A methionine on the target's N-terminal tail stands out at this site, because the starting nanobody gathers loop and framework side chains around it. The target is a DUF7660 domain-containing protein from Actinomycetes, possibly just one domain of it. All structures and binding effects here are computed estimates, and none has been tested experimentally.

Target sequence: MTMPAPDLSGITSRQELAAYLLRLAQRVEQGEIRQENEQSVDYVKAAAYWTRSMHGFFANQGKETPEQPDWALIAMIFSAAFIYE

Starting nanobody: QVQLVESGGGSVQAGGSLRLSCAASGTIGGIFVMGWFRQAPGKEREGVAALDLLSGSTYYADSVKGRFTVSLDNAKNTVYLQMNSLKPEDTALYYCAARGLGRRSSGSAGSYIYWGQGTQVTVSA

The two are predicted to dock like this:
């Protein structure tokens, strides 16, 4: 196998997204994921910057950048915003 | 910069166990996947196990499923590879690898892959 990239493709509904976000928050609270963006404004800015430049993330996987969001992409934006510095 | 330091390699008889450790240091906040690769003499490097730090999913090569387990100790920023029921064909140089996000100051959401120096595992019949 090659070095994998995060795969959130199992998140296909708003209910699955909500469950994932709650688990993500728990993992941040428990120190399982380091948060680099401790202020909420900085978190939102990180989400914006990652979203603007996400083509780099998909290109690293040999994929085209999605033009339409799905539940998995939303989950990825929320996840990246904690750690994208 | 991210530095990865492997430890725990050594020699063991077939059927034995080893636990490899990979300590991550430096700018580790953006790391979102950690994994293990191995290379035997005369062979291509192959993926062994990986942990997706965002989803919690684990991945294993078919040849190690059921025998190897990858896990994380967040407090120590250390990922482990527990290797049980070792076979001579597991003999290889084992590398830790990590994938981290690019920096927003560079305008890139892409990622980098960081590699450790490797730790030798030798399994004798």
């Amino acid at each position: 196998m090659t070095m994998p990239a995060p795969d959130l493709s199992g998140i296909t509904s708003r209910q699955e997204l909500a469950a994932y976000l709650l688990r993500l928050a728990q993992r941040v609270e428990q120190g399982e994921i380091r948060q680099e963006n401790e202020q909420s404004v900085d978190y939102v800015k990180a989400a914006a910057y990652w979203t603007r430049s996400m083509h780099g993330f998909f290109a690293n996987q040999g994929k085209e950048t999605p033009e339409q969001p799905d539940w998995a992409l939303i989950a990825m934006i929320f996840s990246a915003a904690f750690i994208y510095e | 910069q991210v530095q990865l330091v492997e430890s725990g390699g050594g020699s063991v008889q077939a059927g034995g166990s080893l636990r490899l450790s990979c300590a991550a240091s430096g700018t580790i906040g953006g790391i979102f996947v950690m994994g293990w690769f191995r290379q035997a003499p005369g062979k291509e490097r192959e993926g062994v196990a990986a942990l997706d730090l965002l989803s919690g999913s684990t991945y294993y090569a078919d040849s190690v499923k059921g025998r190897f387990t990858v896990s994380l100790d967040n407090a120590k920023n250390t990922v482990y590879l527990q290797m049980n029921s070792l076979k001579p064909e597991d003999t290889a140089l084992y590398y830790c690898a990590a994938r981290g996000l690019g920096r927003r100051s560079s305008g890139s959401a892409g990622s980098y892959i960081y590699w450790g120096q490797g730790t030798q595992v030798t399994v004798s019949a």

Numbering runs sequentially along each chain, without an antibody scheme. That methionine is target Met3, which meets binder Val33, Phe37, Ala97, Arg99 and Ile113. The binder's CDR2 loop reaches target Tyr20 and Arg27, while CDR3 extends across target Trp50, Phe57 and Tyr84. Each trial makes substitutions in the binder and is compared with the baseline, the best design so far.

Trial 1 makes Phe32Leu in CDR1 and Leu54Ile in CDR2, which probably leave the binder holding the target more tightly. Leu32 keeps the phenylalanine's contacts with target Pro6 and Phe57. Ile54 stays against target Met76 but trades Pro6 and Ser79 for Leu8 and Tyr20, and the backbone hydrogen bonds at this position drop out. The branched side chain may suit this hydrophobic patch, though neither substitution is tested alone. Both enter the baseline.

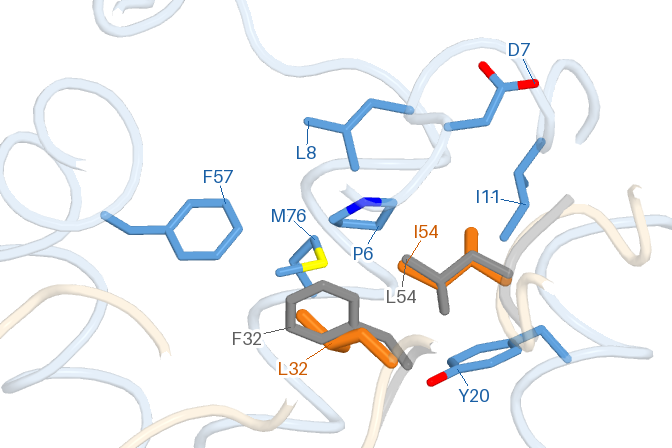
Leu54Ile and Phe32Leu near target Pro6, Leu8, Tyr20, Phe57 and Met76, with old side chains gray, new ones orange and target residues blue. In every panel, a dashed line is a polar contact in that particular model; the text goes by what most predictions agree on, which may be fewer bonds.

In trial 2, Gly26Asn, Gly29Ser, Leu101Phe and Gly102Ser probably impair binding severely. The variant has no reliable pose, so its contacts are unknown. In the baseline, the glycines only graze the target, while Leu101 in CDR3 nestles against target Phe57, Met76, Ala80 and Ile83. A ring may crowd that spot, or the loops may need a glycine's flexibility. The set is dropped.

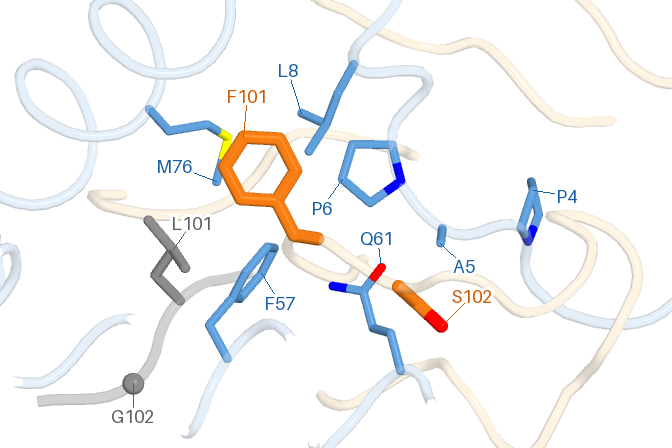
Leu101Phe and Gly102Ser laid onto the baseline pose, near target Phe57 and Met76.

Trial 3 combines Thr27Met, Ile31Tyr, Ser105Tyr and Ser111Thr, and the binder is likely far looser than the baseline. No dependable pose emerges. The first three positions had only glancing contacts, whereas Ser111 lay against target Phe57 and hydrogen-bonded to Asn60 through its backbone. Every replacement adds bulk, but the contacts do not identify a culprit, and none is kept.

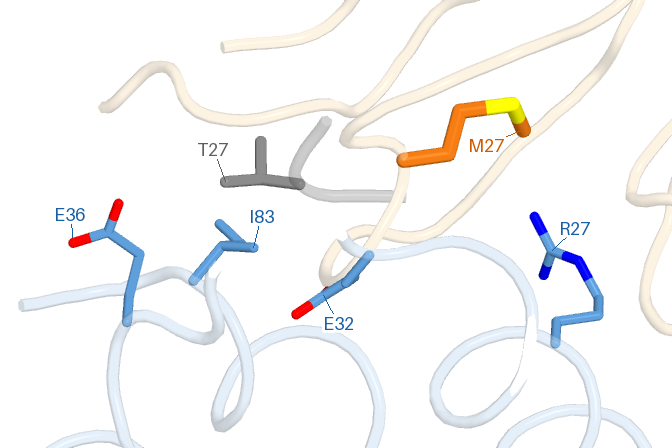
Thr27Met laid onto the baseline pose, near target Arg27, Glu32, Glu36 and Ile83.

Trial 4 brings Ile28Trp, Ala97Lys, Ala98Met and Ala109Glu, which probably leave the binder gripping less tightly. Trp28 gives up contacts with target Arg27 and Gly31 and only brushes Glu85. Glu109 gains contact with target Ser53 and a hydrogen bond to His55, but loses the backbone pairing with Phe57. Lys97 and Met98 meet target Met3 much as the alanines did, while binder Arg99 stops packing on it. The losses may outweigh the new bond, and the baseline stands.

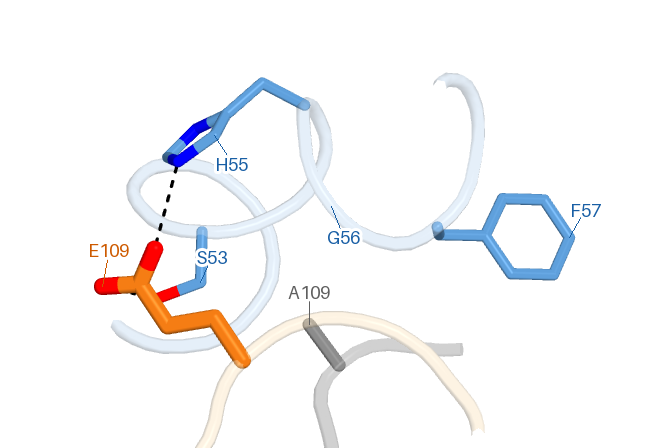
Ala109Glu beside target Ser53, His55, Gly56 and Phe57.

Trial 5's Asp52Asn and Ile113Tyr probably weaken binding greatly, and the model cannot place the binder with confidence. Both original residues hold the target's tail: Asp52 rests on Pro6 and hydrogen-bonds to the Asp7 backbone, and Ile113 lies against Met3. A neutral amide may accept that bond less well, or tyrosine may be too large. Neither is retained.

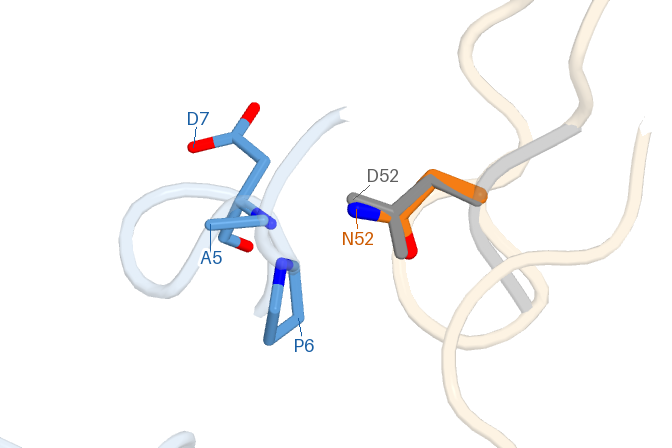
Asp52Asn laid onto the baseline pose, beside target Ala5, Pro6 and Asp7.

With Gly29Ser and Ser55Asp in trial 6, the binder is likely much looser than the baseline. There is no trustworthy pose. Gly29 had lightly touched target residues including Leu24 and Phe82, and Ser55 had skimmed target Asp7. An aspartate there could be repelled by Asp7, though the pair cannot prove it. Both are discarded.

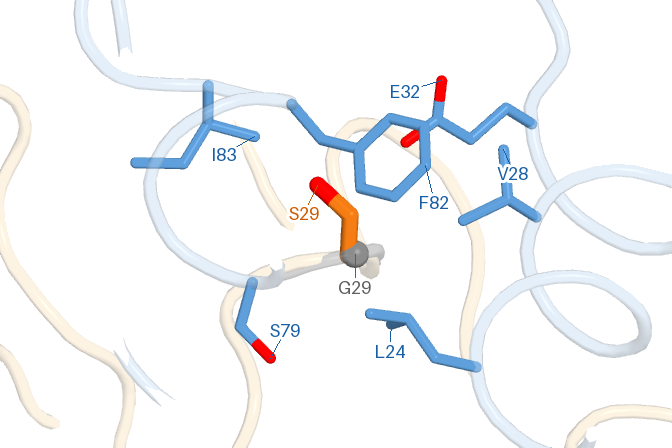
Gly29Ser laid onto the baseline pose, near target Leu24, Val28, Glu32 and Phe82.

Trial 7 makes Gly29Ser, Val33Ala, Gly56Glu and Gly110Arg, which probably leave the binder attached far more tightly. Ser29 now lies against target Arg34 and Glu36 and hydrogen-bonds to the latter. Position 56 had no stable contact, but as glutamate it forms salt bridges with target Arg23 and Arg27, despite the like charge of target Glu32 nearby. Ala33 keeps only target Pro4 from valine's contacts with the tail, and Arg110 settles against target Gly56 and Asn60.

The new polar pairings are a plausible source of the gain, but credit belongs to the group. Gly29Ser also appears in trials 2 and 6, so its company evidently matters. All four join the baseline.

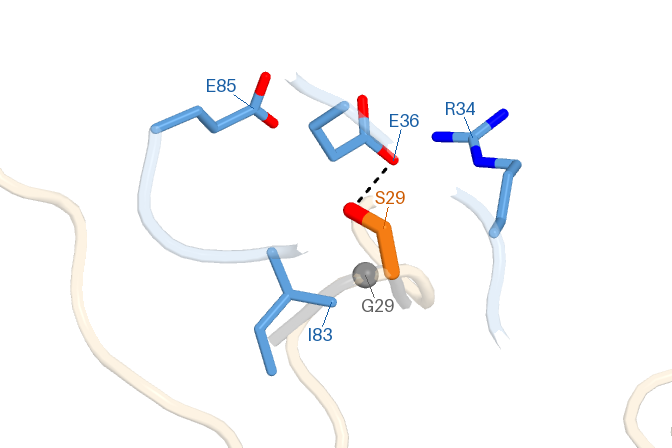
Gly29Ser near target Arg34, Glu36, Ile83 and Glu85, with the old binder laid onto the new pose.

In trial 8, Ser55Thr, Tyr59Ser, Arg103Thr and Ser111Asn probably damage binding badly, and no convincing pose is found. Ser55 and Arg103 were marginal contacts, but Tyr59 covered target Pro4 and Ser111 hydrogen-bonded to target Asn60. Losing a ring that can stack on proline may be part of the cost. The baseline is unchanged.

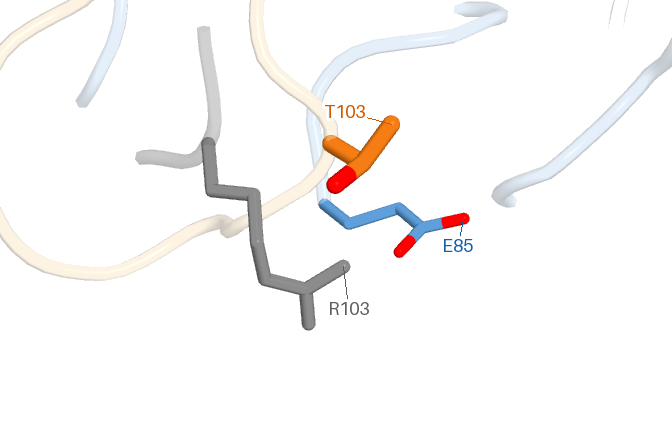
Arg103Thr and target Glu85.

Trial 9 tests Met34Leu alone, and the binder is likely tighter than the baseline. Both side chains make only faint contact with target Met3, while binder Tyr59 gains a contact with target Met1. This position usually faces a nanobody's core, so leucine may help indirectly by settling CDR1. It is carried forward.

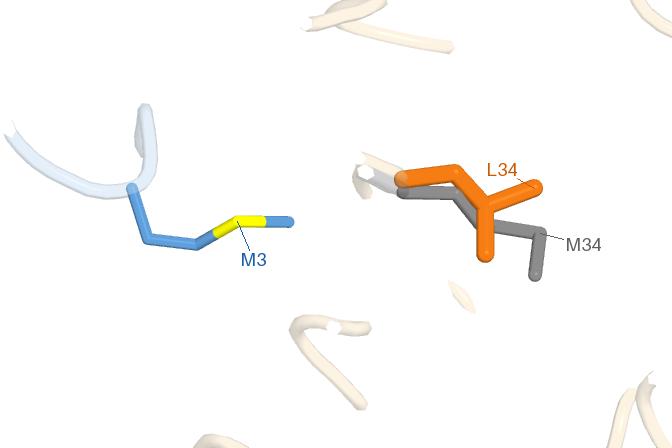
Met34Leu near target Met3.

Trial 10 pairs Leu34Gln with Ala109Leu, probably leaving the binder with a much weaker hold. Its pose is unresolved. Ala109 had tucked against target Trp50 and Ser53, with backbone hydrogen bonds to Ser53 and Phe57. Leucine may not fit so close an approach, and a polar glutamine may unsettle the binder's core. Neither stays.

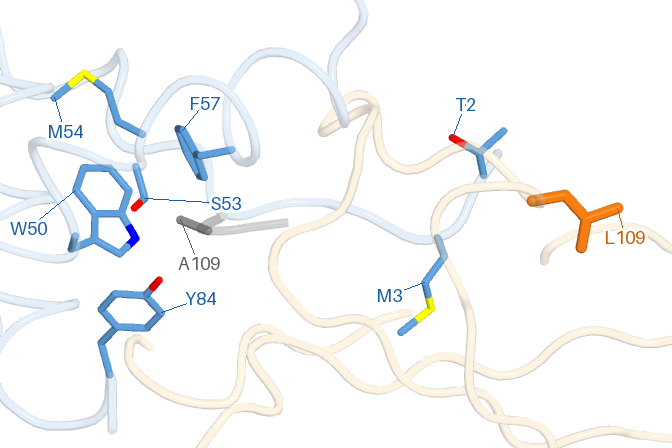
Ala109Leu laid onto the baseline pose, near target Trp50, Ser53, Met54 and Phe57.

Trial 11's Ala50Ile and Ala109Tyr probably impair binding sharply. Ile50 adds target Met3 to its contact with Pro4, but binder Tyr59 loses both Met1 and Pro4. Tyr109 reaches target Tyr84 yet gives up the backbone pairing with Ser53, and binder Arg104 loses its hydrogen bond to target Asn37. The added bulk seems to displace existing contacts, so the pair is set aside.

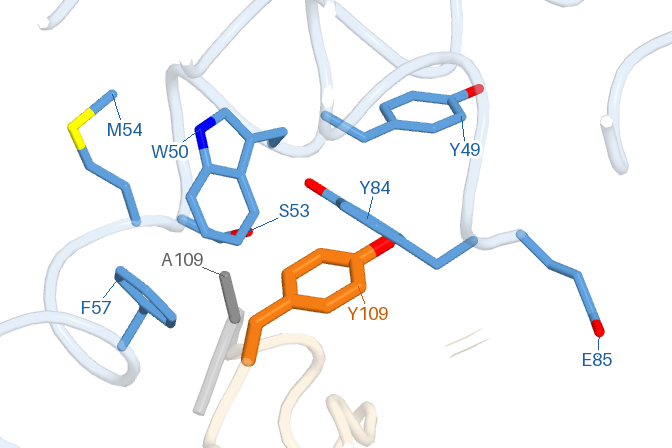
Ala109Tyr among target Tyr49, Trp50, Ser53, Phe57 and Tyr84.

With Ser29Asp alone in trial 12, the binder is likely far looser than the baseline. Serine's hydrogen bond to target Glu36 disappears, and a negative charge now sits near target Glu36 and Glu85. Binder Arg104 also loses target Asn37 and Ala46. Repulsion is the natural inference, and serine stays.

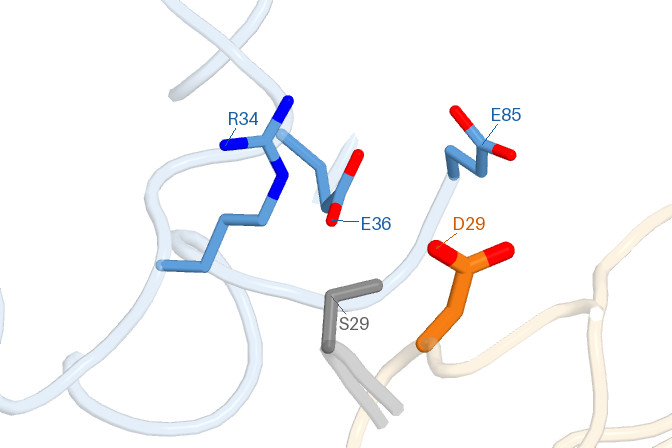
Ser29Asp near target Arg34, Glu36 and Glu85.

Trial 13 introduces Leu34Ile, Asp52Ile, Glu56Gln and Arg104Asn, which probably leave the binder far less firmly bound. No reliable pose results. Isoleucine cannot make Asp52's hydrogen bond, and glutamine cannot make Glu56's salt bridges. Asparagine is also much shorter than Arg104, which stretched along target Ala46, Tyr49, Tyr84 and Glu85 and hydrogen-bonded to Asn37. Any of these could matter, and all four substitutions are dropped.

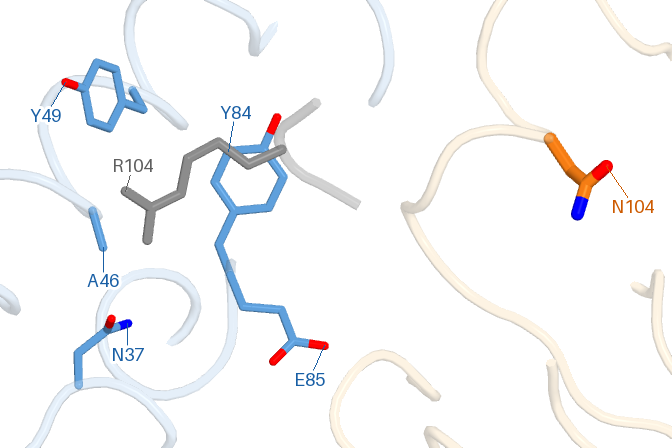
Arg104Asn laid onto the baseline pose, near target Asn37, Ala46, Tyr49, Tyr84 and Glu85.

In trial 14, Gly102Thr alone probably undermines binding severely, leaving no credible pose. Gly102 only grazed target Tyr84, so contacts do not explain the result. CDR3 may need a backbone shape that glycine permits, which would also fit the serine in trial 2. Glycine remains.

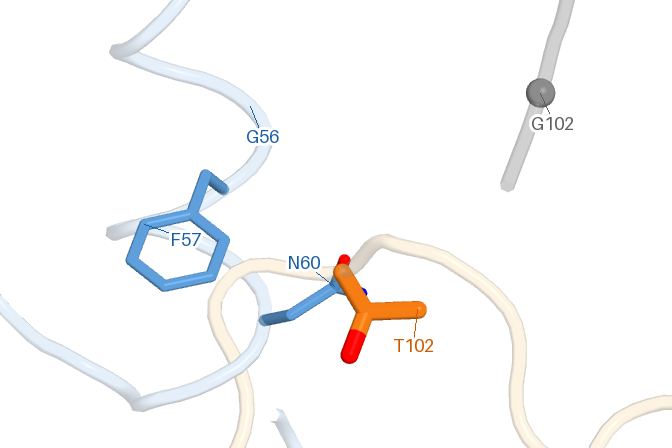
Gly102Thr laid onto the baseline pose, with target Gly56, Phe57 and Asn60.

Trial 15 combines Leu34Ile, Ser55Tyr, Ala97Pro and Ile113Val, and the binder is likely much looser than the baseline. Tyr55 gains packing against target Leu8 and Tyr20. However, positions 34, 97 and 113 all lose touch with target Met3, and binder Arg99 no longer packs on it. Releasing that methionine may cost more than the tyrosine adds. The set is not adopted.

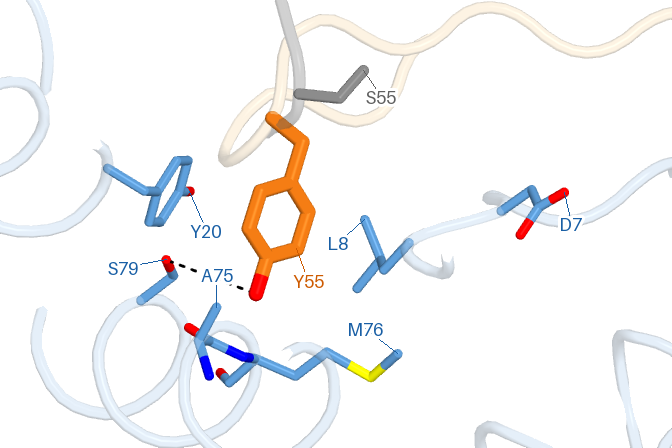
Ser55Tyr near target Asp7, Leu8, Tyr20 and Met76.

Trial 16 makes Arg110Ile, which probably leaves the binder holding the target about as tightly. Either side chain rests on target Gly56, with small contact shifts elsewhere. Arginine's charge therefore seems dispensable here, though the baseline keeps it.

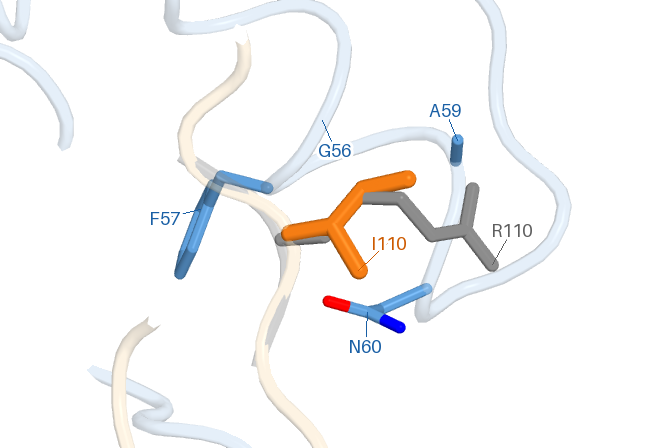
Arg110Ile near target Gly56, Phe57, Ala59 and Asn60.

The best design is the one from trial 9, carrying Gly29Ser, Phe32Leu, Val33Ala, Met34Leu, Leu54Ile, Gly56Glu and Gly110Arg. It is predicted to bind far better than the starting nanobody, with a confidently modelled interface.

Final nanobody: QVQLVESGGGSVQAGGSLRLSCAASGTISGILALGWFRQAPGKEREGVAALDLISESTYYADSVKGRFTVSLDNAKNTVYLQMNSLKPEDTALYYCAARGLGRRSSGSARSYIYWGQGTQVTVSA

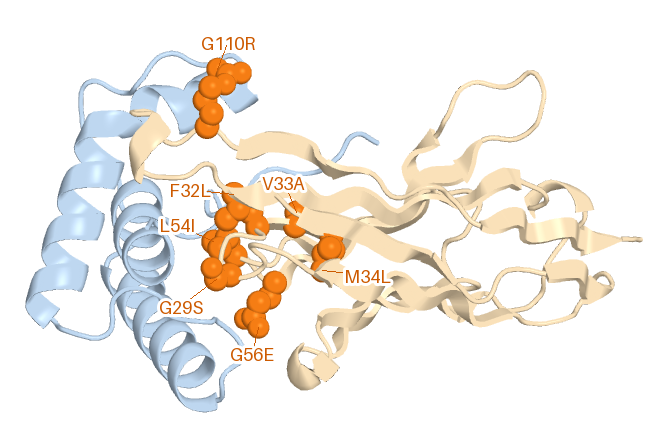
The final complex, with the target pale blue, the binder pale orange and the side chains that differ from the start as orange spheres.

The predictions favor a binder that cradles the target's tail. Binder Phe37, Ala97, Arg99 and Ile113 surround target Met3, while Ala33, Ala50 and Tyr59 cover Pro4, and Asp52 hydrogen-bonds to the Asp7 backbone. Aliphatic side chains suit binder positions 32 and 54, against target Pro6 and Leu8, with leucine in support at 34. Charge should match its surroundings: glutamate at binder position 56 faces target Arg23 and Arg27, while a neutral serine at 29 bonds to target Glu36.

In CDR3, the favored design keeps Leu101 against target Ile83 and Tyr84, the long Arg104 along Tyr49 and Tyr84, and Ser111 bonded to Asn60. A small Ala109 appears to let the two backbones pair, although its replacements are only tested alongside other substitutions. Position 110 accepts arginine or isoleucine. The clearest things to avoid are a negative charge at 29 and replacing Gly102, and the combined trials also caution against enlarging Ala109 or loosening the hold on target Met3.